# Fitting a nanobody around a Tudor domain tryptophan

A tryptophan sits on a helix of our target, the hypervirulence associated protein TUDOR domain-containing protein from Cheoctovirus, with polar and charged residues for neighbours. Here a script mutates a nanobody directed at that site, and each trial is compared with the baseline, the best design so far. All structures and binding effects are computed predictions, not experimental findings.

Target sequence: MSKFKVGDTVIVEASYNESRWGGRKSWEDKVARVGRKYLYLHGDGRKAFDVETGVQKTEYSGSARTVWTPEDWRASQHRKAVAEAIP

Starting nanobody: QVQLVESGGGLVQAGDSLRLSCAASGRTFSDLILGWFRQAPGKERERVASIFSGYSSADYADSVKGRFTISRDNAKRTLYLQMNTLKPEDTAVYYCAARLDEYSDYWGQGTQVTVSS

Backbone model:
């Protein structure tokens, strides 16, 4: 059973390429479709995300976005904040 | 390879509007991450607005939120910046920028915007 279901609110994390200009690094979206291997979002239904990893399928280096459940996103951000606090 | 050409700059008065255009040639336009940057004399180049690949997200510098709107027309291969309620602080050379992957950044030559008080 995928951790993502149709209608779920998710956090989309911008790709490396998108975020390295600065600015917004994440936003909310909703799951539009869930297939066997990929899920798709309402915001841009052409982008496929791996149902297991949440990582966008793409052919360009550094261009993959990542989809997170809100819970996993919060945990990821906490780990990042702790890491940045270490000298 | 991607080539970018800006247009629409000029001299205007505070409170006026301008619309900048950036014509793109080369690779598939819809895959590009696109943005507008500006550089005033003696200052570092700063991001004004960016629009991610596809249509789903735009992001703005705090100084221009609510006044500027970035948009793209994939059919015309054109990026736009609608600048409303211009202020003298918006005076700068404005650059169109594109990114496809980790190693490929493309820049236009710039268009001057001058806002007099």
């Amino acid at each position: 059973m995928s951790k993502f279901k149709v209608g779920d609110t998710v956090i989309v994390e911008a790709s490396y390429n998108e975020s390295r200009w600065g600015g917004r690094k994440s936003w909310e979206d909703k799951v539009a479709r869930v297939g066997r291997k990929y899920l798709y979002l309402h915001g841009d239904g052409r982008k496929a995300f791996d149902v297991e990893t949440g990582v966008q399928k793409t052919e360009y280096s550094g261009s993959a976005r990542t989809v997170w459940t809100p819970e996993d996103w919060r945990a990821s951000q906490h780990r990042k904040a702790v890491a940045e606090a270490i000298p | 390879q991607v080539q970018l050409v800006e247009s629409g700059g000029g001299l205007v008065q505070a409170g006026d509007s301008l619309r900048l255009s950036c014509a793109a040639s080369g690779r598939t336009f819809s895959d590009l991450i696109l943005g507008w940057f500006r550089q005033a004399p003696g200052k570092e180049r700063e991001r004004v607005a960016s629009i991610f690949s596809g249509y789903s997200s735009a992001d703005y510098a705090d100084s221009v939120k609510g006044r500027f709107t970035i948009s793209r027309d994939n059919a015309k291969r054109t990026l736009y910046l609608q600048m409303n309620t211009l202020k003298p602080e918006d005076t700068a050379v404005y650059y169109c920028a594109a990114r496809l992957d980790e190693y490929s950044d493309y820049w236009g030559q710039g268009t001057q915007v001058t806002v007099s008080s």

Numbering runs sequentially along each chain and follows no antibody convention. In the starting model, the target's Trp21 is surrounded by the binder's framework residues Phe37 and Arg47 and by all three binding loops: Ile33 from CDR1, Ser50 from CDR2, and Ala97 and Arg99 from CDR3.

## Trial 1: I33Y

What happens when a CDR1 isoleucine becomes tyrosine?

Result: The mutation is predicted to impair binding. Ile33 rests against the target's Asn17, Glu18 and Trp21, whereas the variant cannot be placed reliably. An aromatic ring may be too bulky beside this helix.

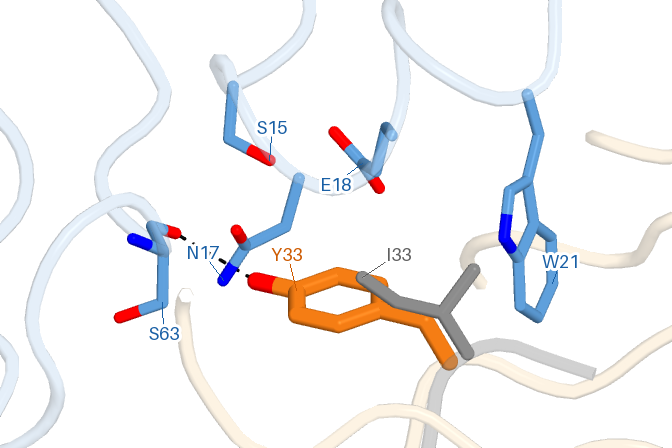
I33Y near target Asn17, Glu18 and Trp21, with the old side chain gray, the new one orange and target residues blue. These views use one predicted model apiece and draw its polar contacts as dashes; the description keeps to bonds found in a majority of the models.

## Trial 2: I33N and L34W

How about asparagine there, with tryptophan next door?

Result: Predicted binding is reduced. The baseline's Leu34 only grazes target Trp21, and the variant's position is uncertain. Asparagine may sacrifice Ile33's hydrophobic fit, though the added tryptophan could also be responsible.

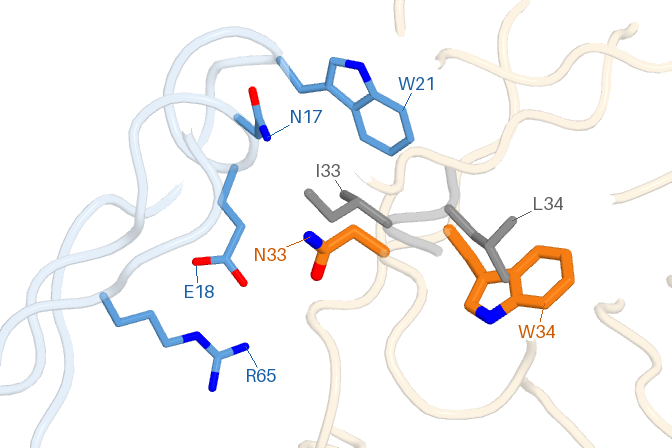
I33N and L34W beside target Asn17, Glu18, Trp21 and Arg65.

## Trial 3: A98Y

What does tyrosine do near the base of CDR3?

Result: This variant comes out behind in the prediction. Ala98 hardly reaches target Trp21, and no dependable arrangement emerges for Tyr98. The large ring perhaps disturbs the loop.

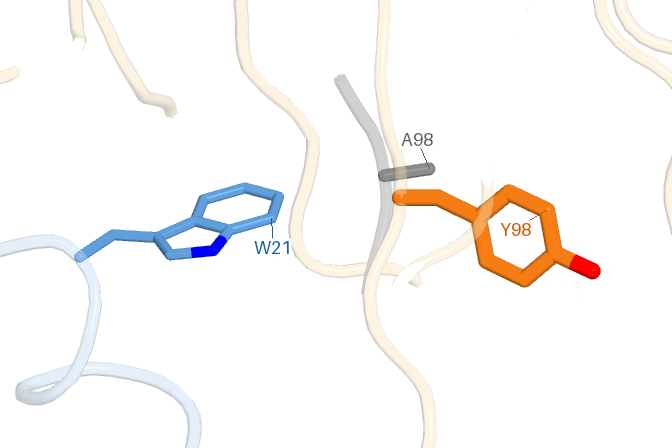
A98Y with target Trp21.

## Trial 4: I33W and G35L

What if two CDR1 residues become larger and more hydrophobic?

Result: The pair is predicted to diminish binding sharply. Ile33 lies against the target helix and Gly35 skims its Trp21, but the variant has no clear placement. Crowding is plausible, from either mutation or both.

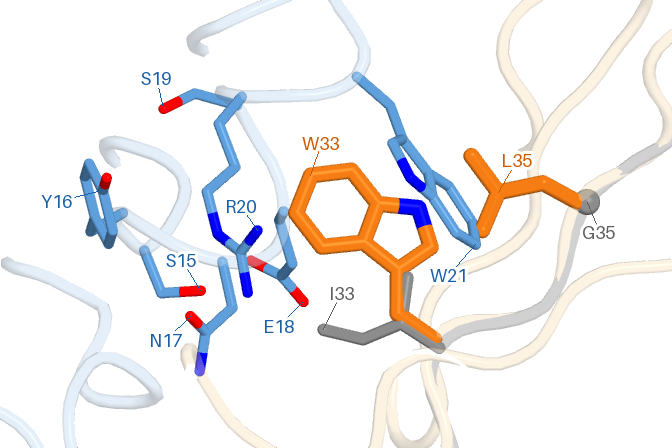
I33W and G35L, overlaid on the baseline's pose, near target Asn17, Glu18, Arg20 and Trp21.

## Trial 5: F52W and L100S

How does a larger ring in CDR2 combine with serine in CDR3?

Result: Predicted binding is reduced. In the baseline, Phe52 meets target Glu18 and Trp27, while Leu100 meets target Tyr60. The new contacts are uncertain; tryptophan may fit awkwardly, or serine may offer too little nonpolar surface.

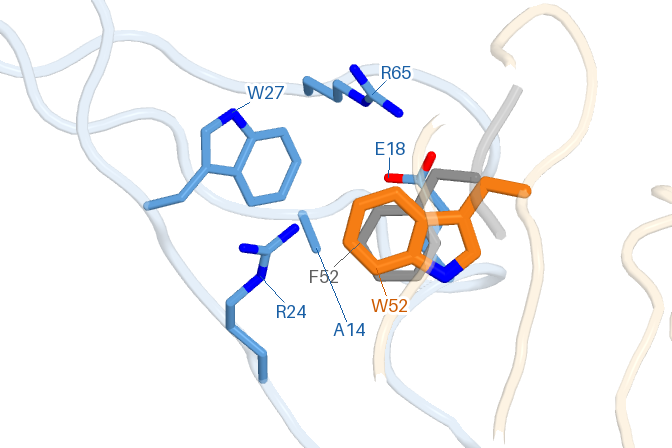
F52W among target Glu18, Arg24, Trp27 and Arg65.

## Trial 6: G35R and A97N

What follows when small residues in CDR1 and CDR3 become arginine and asparagine?

Result: The design falls far behind in the prediction. Ala97 sits against target Trp21, with Gly35 just within reach, and the mutant complex cannot be modelled with confidence. Larger polar groups probably intrude on the space that ring occupies.

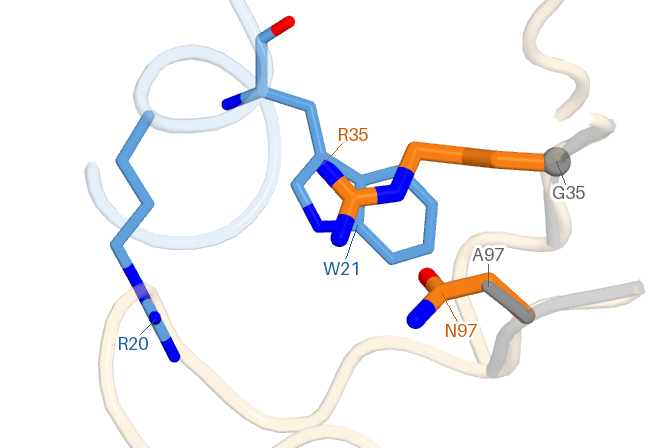
G35R and A97N, overlaid on the baseline's pose, beside target Arg20 and Trp21.

## Trial 7: F52L and S57N

How does CDR2 respond to leucine and asparagine?

Result: Predicted binding is essentially unchanged, so the baseline stays. Leu52 keeps phenylalanine's contacts with target Glu18 and Trp27, and its backbone hydrogen bonds to target Arg65. Where Ser57 only brushes target Arg24 and Trp27, Asn57 hydrogen bonds to the first and leans on the second. These extra contacts bring no evident advantage.

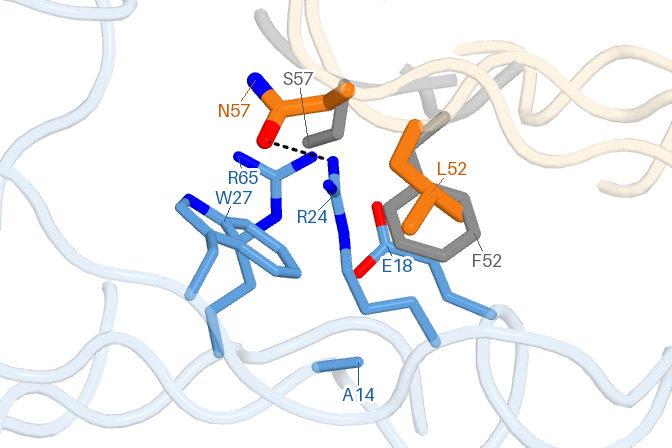
F52L and S57N with target Glu18, Arg24, Trp27 and Arg65.

## Trial 8: I33K and Y103D

What comes of adding charges to CDR1 and CDR3?

Result: Together they are predicted to impair binding. Tyr103 has only marginal contact with target Ser61, and neither new residue can be located reliably. Lysine might seem a partner for target Glu18, but every replacement of Ile33 tried has been in a losing variant, suggesting a preference for a compact hydrophobic residue.

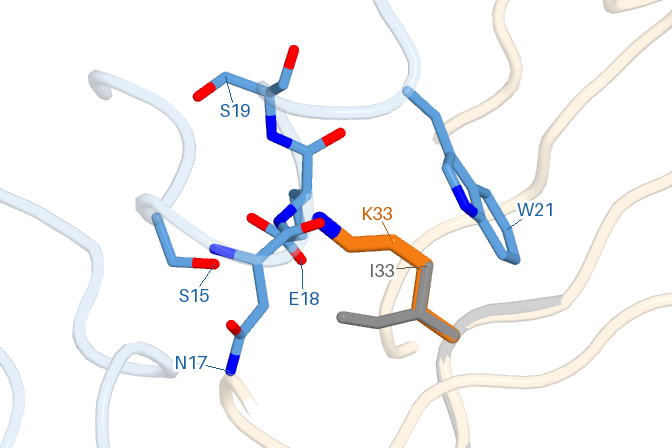
I33K, overlaid on the baseline's pose, near target Asn17, Glu18 and Trp21.

## Trial 9: S56V and L100I

Do beta-branched residues in CDR2 and CDR3 make a difference?

Result: The prediction is about level, and neither mutation is kept. Position 56 has no steady target partner before or after, and Ile100 meets target Tyr60 as leucine does. The binder's Glu102 loses a hydrogen bond to target Ser61 and contact with Gly62, at little apparent cost.

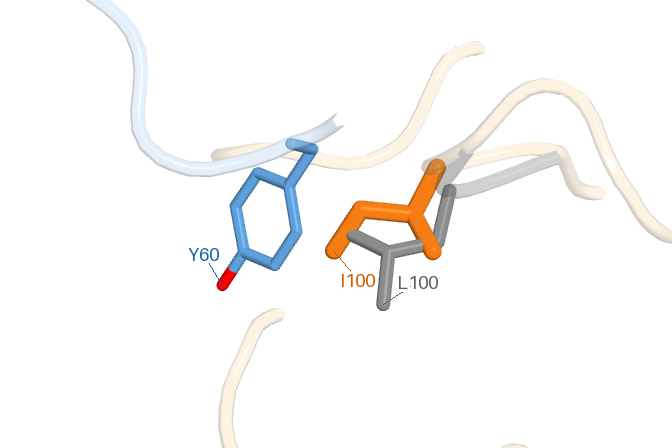
L100I beside target Tyr60.

## Trial 10: R99P

What if a CDR3 arginine becomes proline?

Result: R99P is predicted to improve binding and enters the baseline. Arg99 touches target Asn17, Arg20 and Trp21 and hydrogen bonds to Asn17's backbone, but puts its positive charge close to Arg20's. Pro99 retains just the packing with Asn17 and Trp21. Relief of repulsion, perhaps with a stiffer loop, is a likely explanation.

Elsewhere, the binder's Asp31 trades target Tyr60 for a salt bridge with Arg46. Binder Ser30 and Ser50 gain hydrogen bonds to target Arg46 and the Trp21 backbone respectively, while Phe52 loses contact with target Trp27.

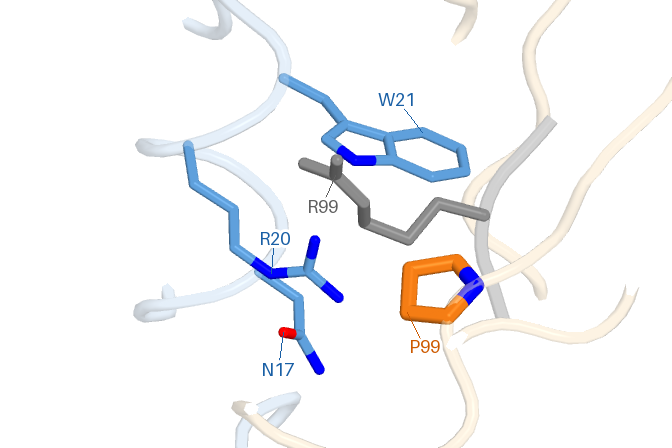
R99P with target Asn17, Arg20 and Trp21.

## Trial 11: L34M and E102R

How does methionine in CDR1 fare alongside a charge reversal in CDR3?

Result: The pair comes out ahead in the prediction, and both mutations are carried forward. Met34, like leucine, scarcely meets target Trp21. Arg102 keeps glutamate's contacts with target Tyr16 and Gly62 but lacks its hydrogen bond to Ser61. The binder's Phe52 shifts from target Trp21 and Gly22 to Arg24 and Trp27, and Ile33 leaves target Asn17. These contacts do not clearly explain the gain, and neither mutation can be credited alone.

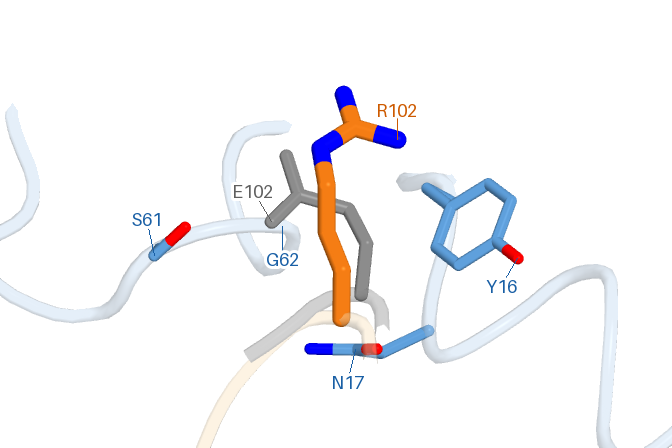
E102R near target Tyr16, Asn17, Ser61 and Gly62.

## Trial 12: L32Y and G35P

What do tyrosine and proline do in CDR1?

Result: Predicted binding is greatly reduced. Tyr32 preserves leucine's contact with target Tyr60, although the binder's Thr28 loses its own. Pro35 presses against target Trp21, which glycine merely skims. Proline may strain the backbone here, but the contacts alone do not account for so large a drop.

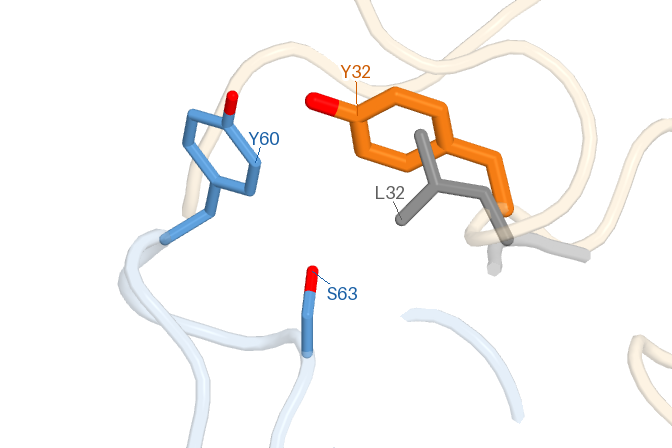
L32Y beside target Tyr60 and Ser63.

## Trial 13: S30D and G35P

And if that proline is paired with a CDR1 aspartate?

Result: This combination is predicted to impair binding severely. Ser30 only brushes target Lys47, whereas Asp30 forms a salt bridge with target Arg46. Pro35 again meets target Trp21, the binder's Asp31 pairs with target Lys47, and Leu32 loses target Tyr60. The shared proline is a suspect, though this pair does not isolate it.

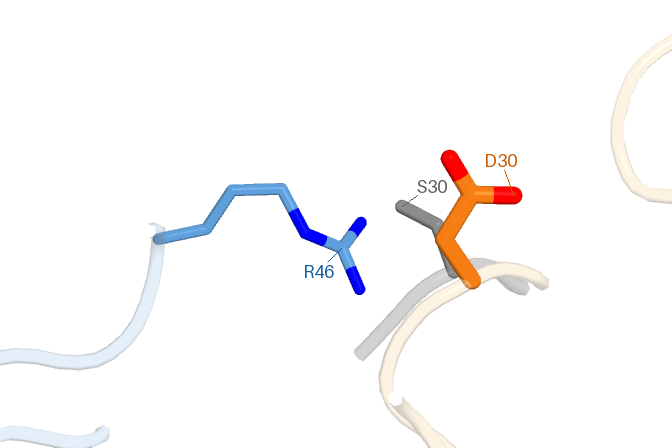
S30D with target Arg46.

## Trial 14: L32Y and Y55I

What if CDR1 gains a tyrosine while CDR2 gives one up?

Result: Predicted binding is about the same, and the baseline stands. Tyr32 reaches target Ser63 as well as Tyr60. Tyr55 hydrogen bonds to target Trp27 and Asp29 and also touches Gly43 and Asp44, while Ile55 simply rests on Trp27. Those hydrogen bonds appear dispensable, unless other changes compensate.

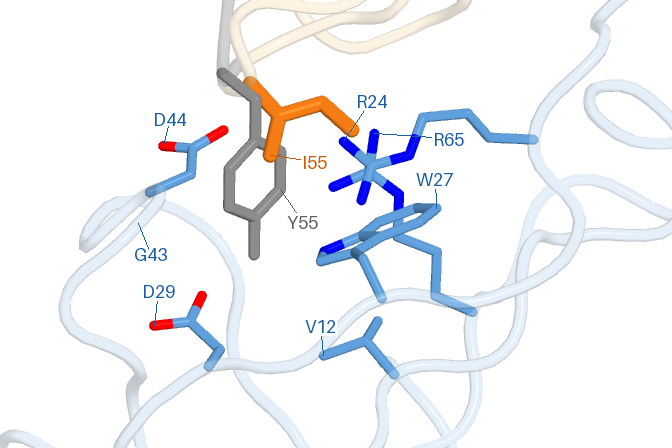
Y55I near target Trp27, Asp29, Gly43 and Asp44.

## Trial 15: G35P

What does the CDR1 proline do alone?

Result: G35P is predicted to diminish binding. It makes fuller contact with target Trp21 than glycine does, yet the binder's Asp101 loses its backbone hydrogen bond to target Arg20, and Arg102 leaves target Gly62. Glycine may supply room or backbone freedom that lets CDR3 settle.

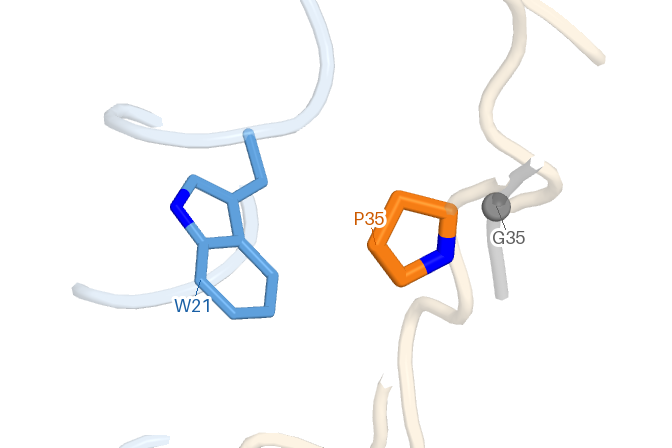
G35P beside target Trp21.

## Trial 16: G35P and Y55I

How does the proline behave with isoleucine in CDR2?

Result: The variant comes out behind in the prediction. Pro35 sits against target Trp21, and Ile55 keeps only target Trp27 among tyrosine's partners. The same two CDR3 contacts disappear as with G35P alone, pointing to proline as the likely cause.

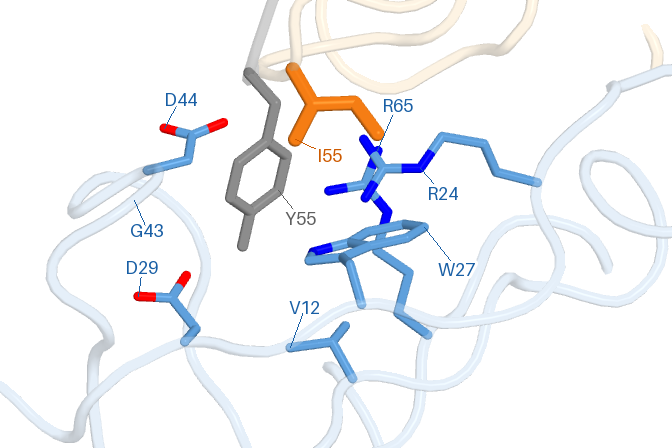
Y55I with target Arg24, Trp27, Asp29 and Arg65.

## Trial 17: Y55M and P99F

What about methionine in CDR2 and phenylalanine in CDR3?

Result: Predicted binding is sharply reduced. The baseline holds Tyr55 by target Trp27 and Asp29, and Pro99 against target Asn17 and Trp21; the variant yields no trustworthy arrangement. Since position 55 tolerates isoleucine, crowding by Phe99 seems plausible, but the two effects are not separated.

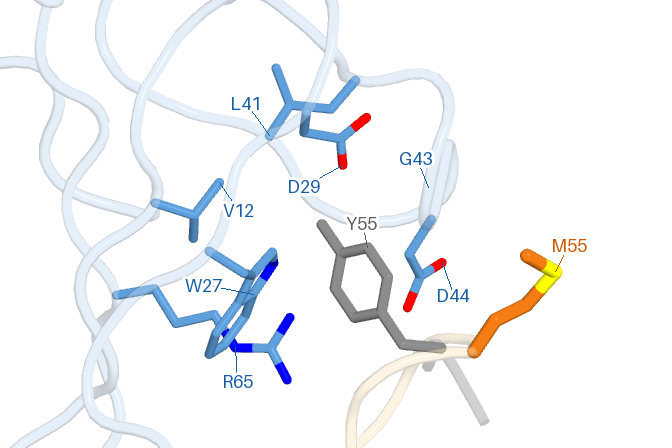
Y55M among target Trp27, Asp29, Gly43 and Asp44.

## Trial 18: S30D and Y55I

What happens when the CDR1 aspartate joins the CDR2 isoleucine?

Result: The pair is predicted to boost binding and joins the baseline. Replacing serine's glancing contact, Asp30 forms a salt bridge with target Arg46 and a backbone hydrogen bond to target Lys47. Ile55 gives up tyrosine's hydrogen bonds but stays against target Trp27, and Phe52 gains target Gly22. Charge pairing may drive the gain, though neither mutation is tested alone. Both also appear in losing variants with G35P, so a poor combination need not rule out its parts.

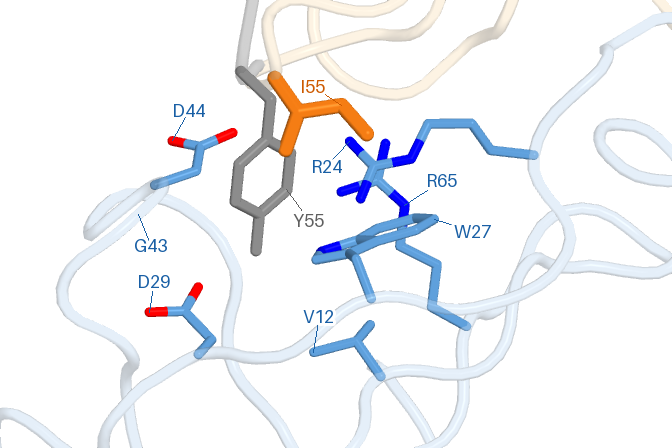
Y55I beside target Trp27, Asp29, Asp44 and Arg65.

## The resulting design

The best design carries S30D, L34M, Y55I, R99P and E102R. It comes out far ahead of the start in the prediction, with a confidently modelled interface.

Final nanobody: QVQLVESGGGLVQAGDSLRLSCAASGRTFDDLIMGWFRQAPGKERERVASIFSGISSADYADSVKGRFTISRDNAKRTLYLQMNTLKPEDTAVYYCAAPLDRYSDYWGQGTQVTVSS

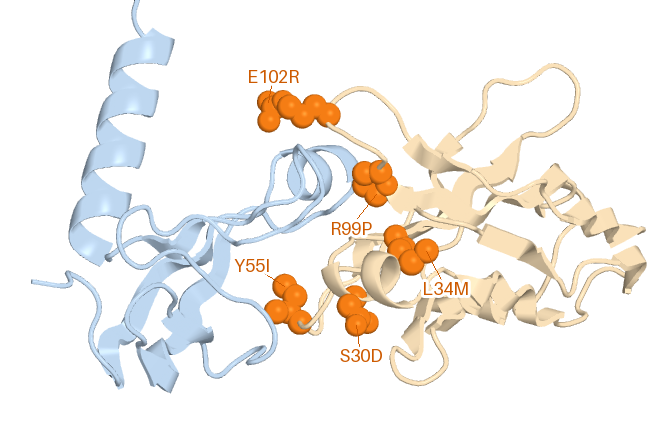
The whole final complex, with the target pale blue, the binder pale orange and side chains that differ from the start as orange spheres.

## What this target wants

The predictions favor a close but uncrowded pocket for target Trp21, lined by the binder's Ile33, Phe37, Arg47, Ser50, Ala97 and Pro99. That suggests a compact hydrophobic residue at 33, glycine at 35, small residues at 97 and 98, and neutral proline at 99. Target Arg20 is met by a salt bridge from binder Asp105 and a backbone hydrogen bond from Asp101.

Around this core, the models favor hydrophobic side chains at binder positions 52 and 55 against target Trp27, a hydrogen-bonding Ser53 by target Lys47 and Arg65, and an acid at 30 facing target Arg46. Binder Thr28 and Leu32 cover target Tyr60.

The predictions discourage proline at 35, tyrosine at 98 and a positive charge at 99 beside target Arg20. Above all, they count against variants that bring bulkier or more polar side chains into the pocket around the target's Trp21.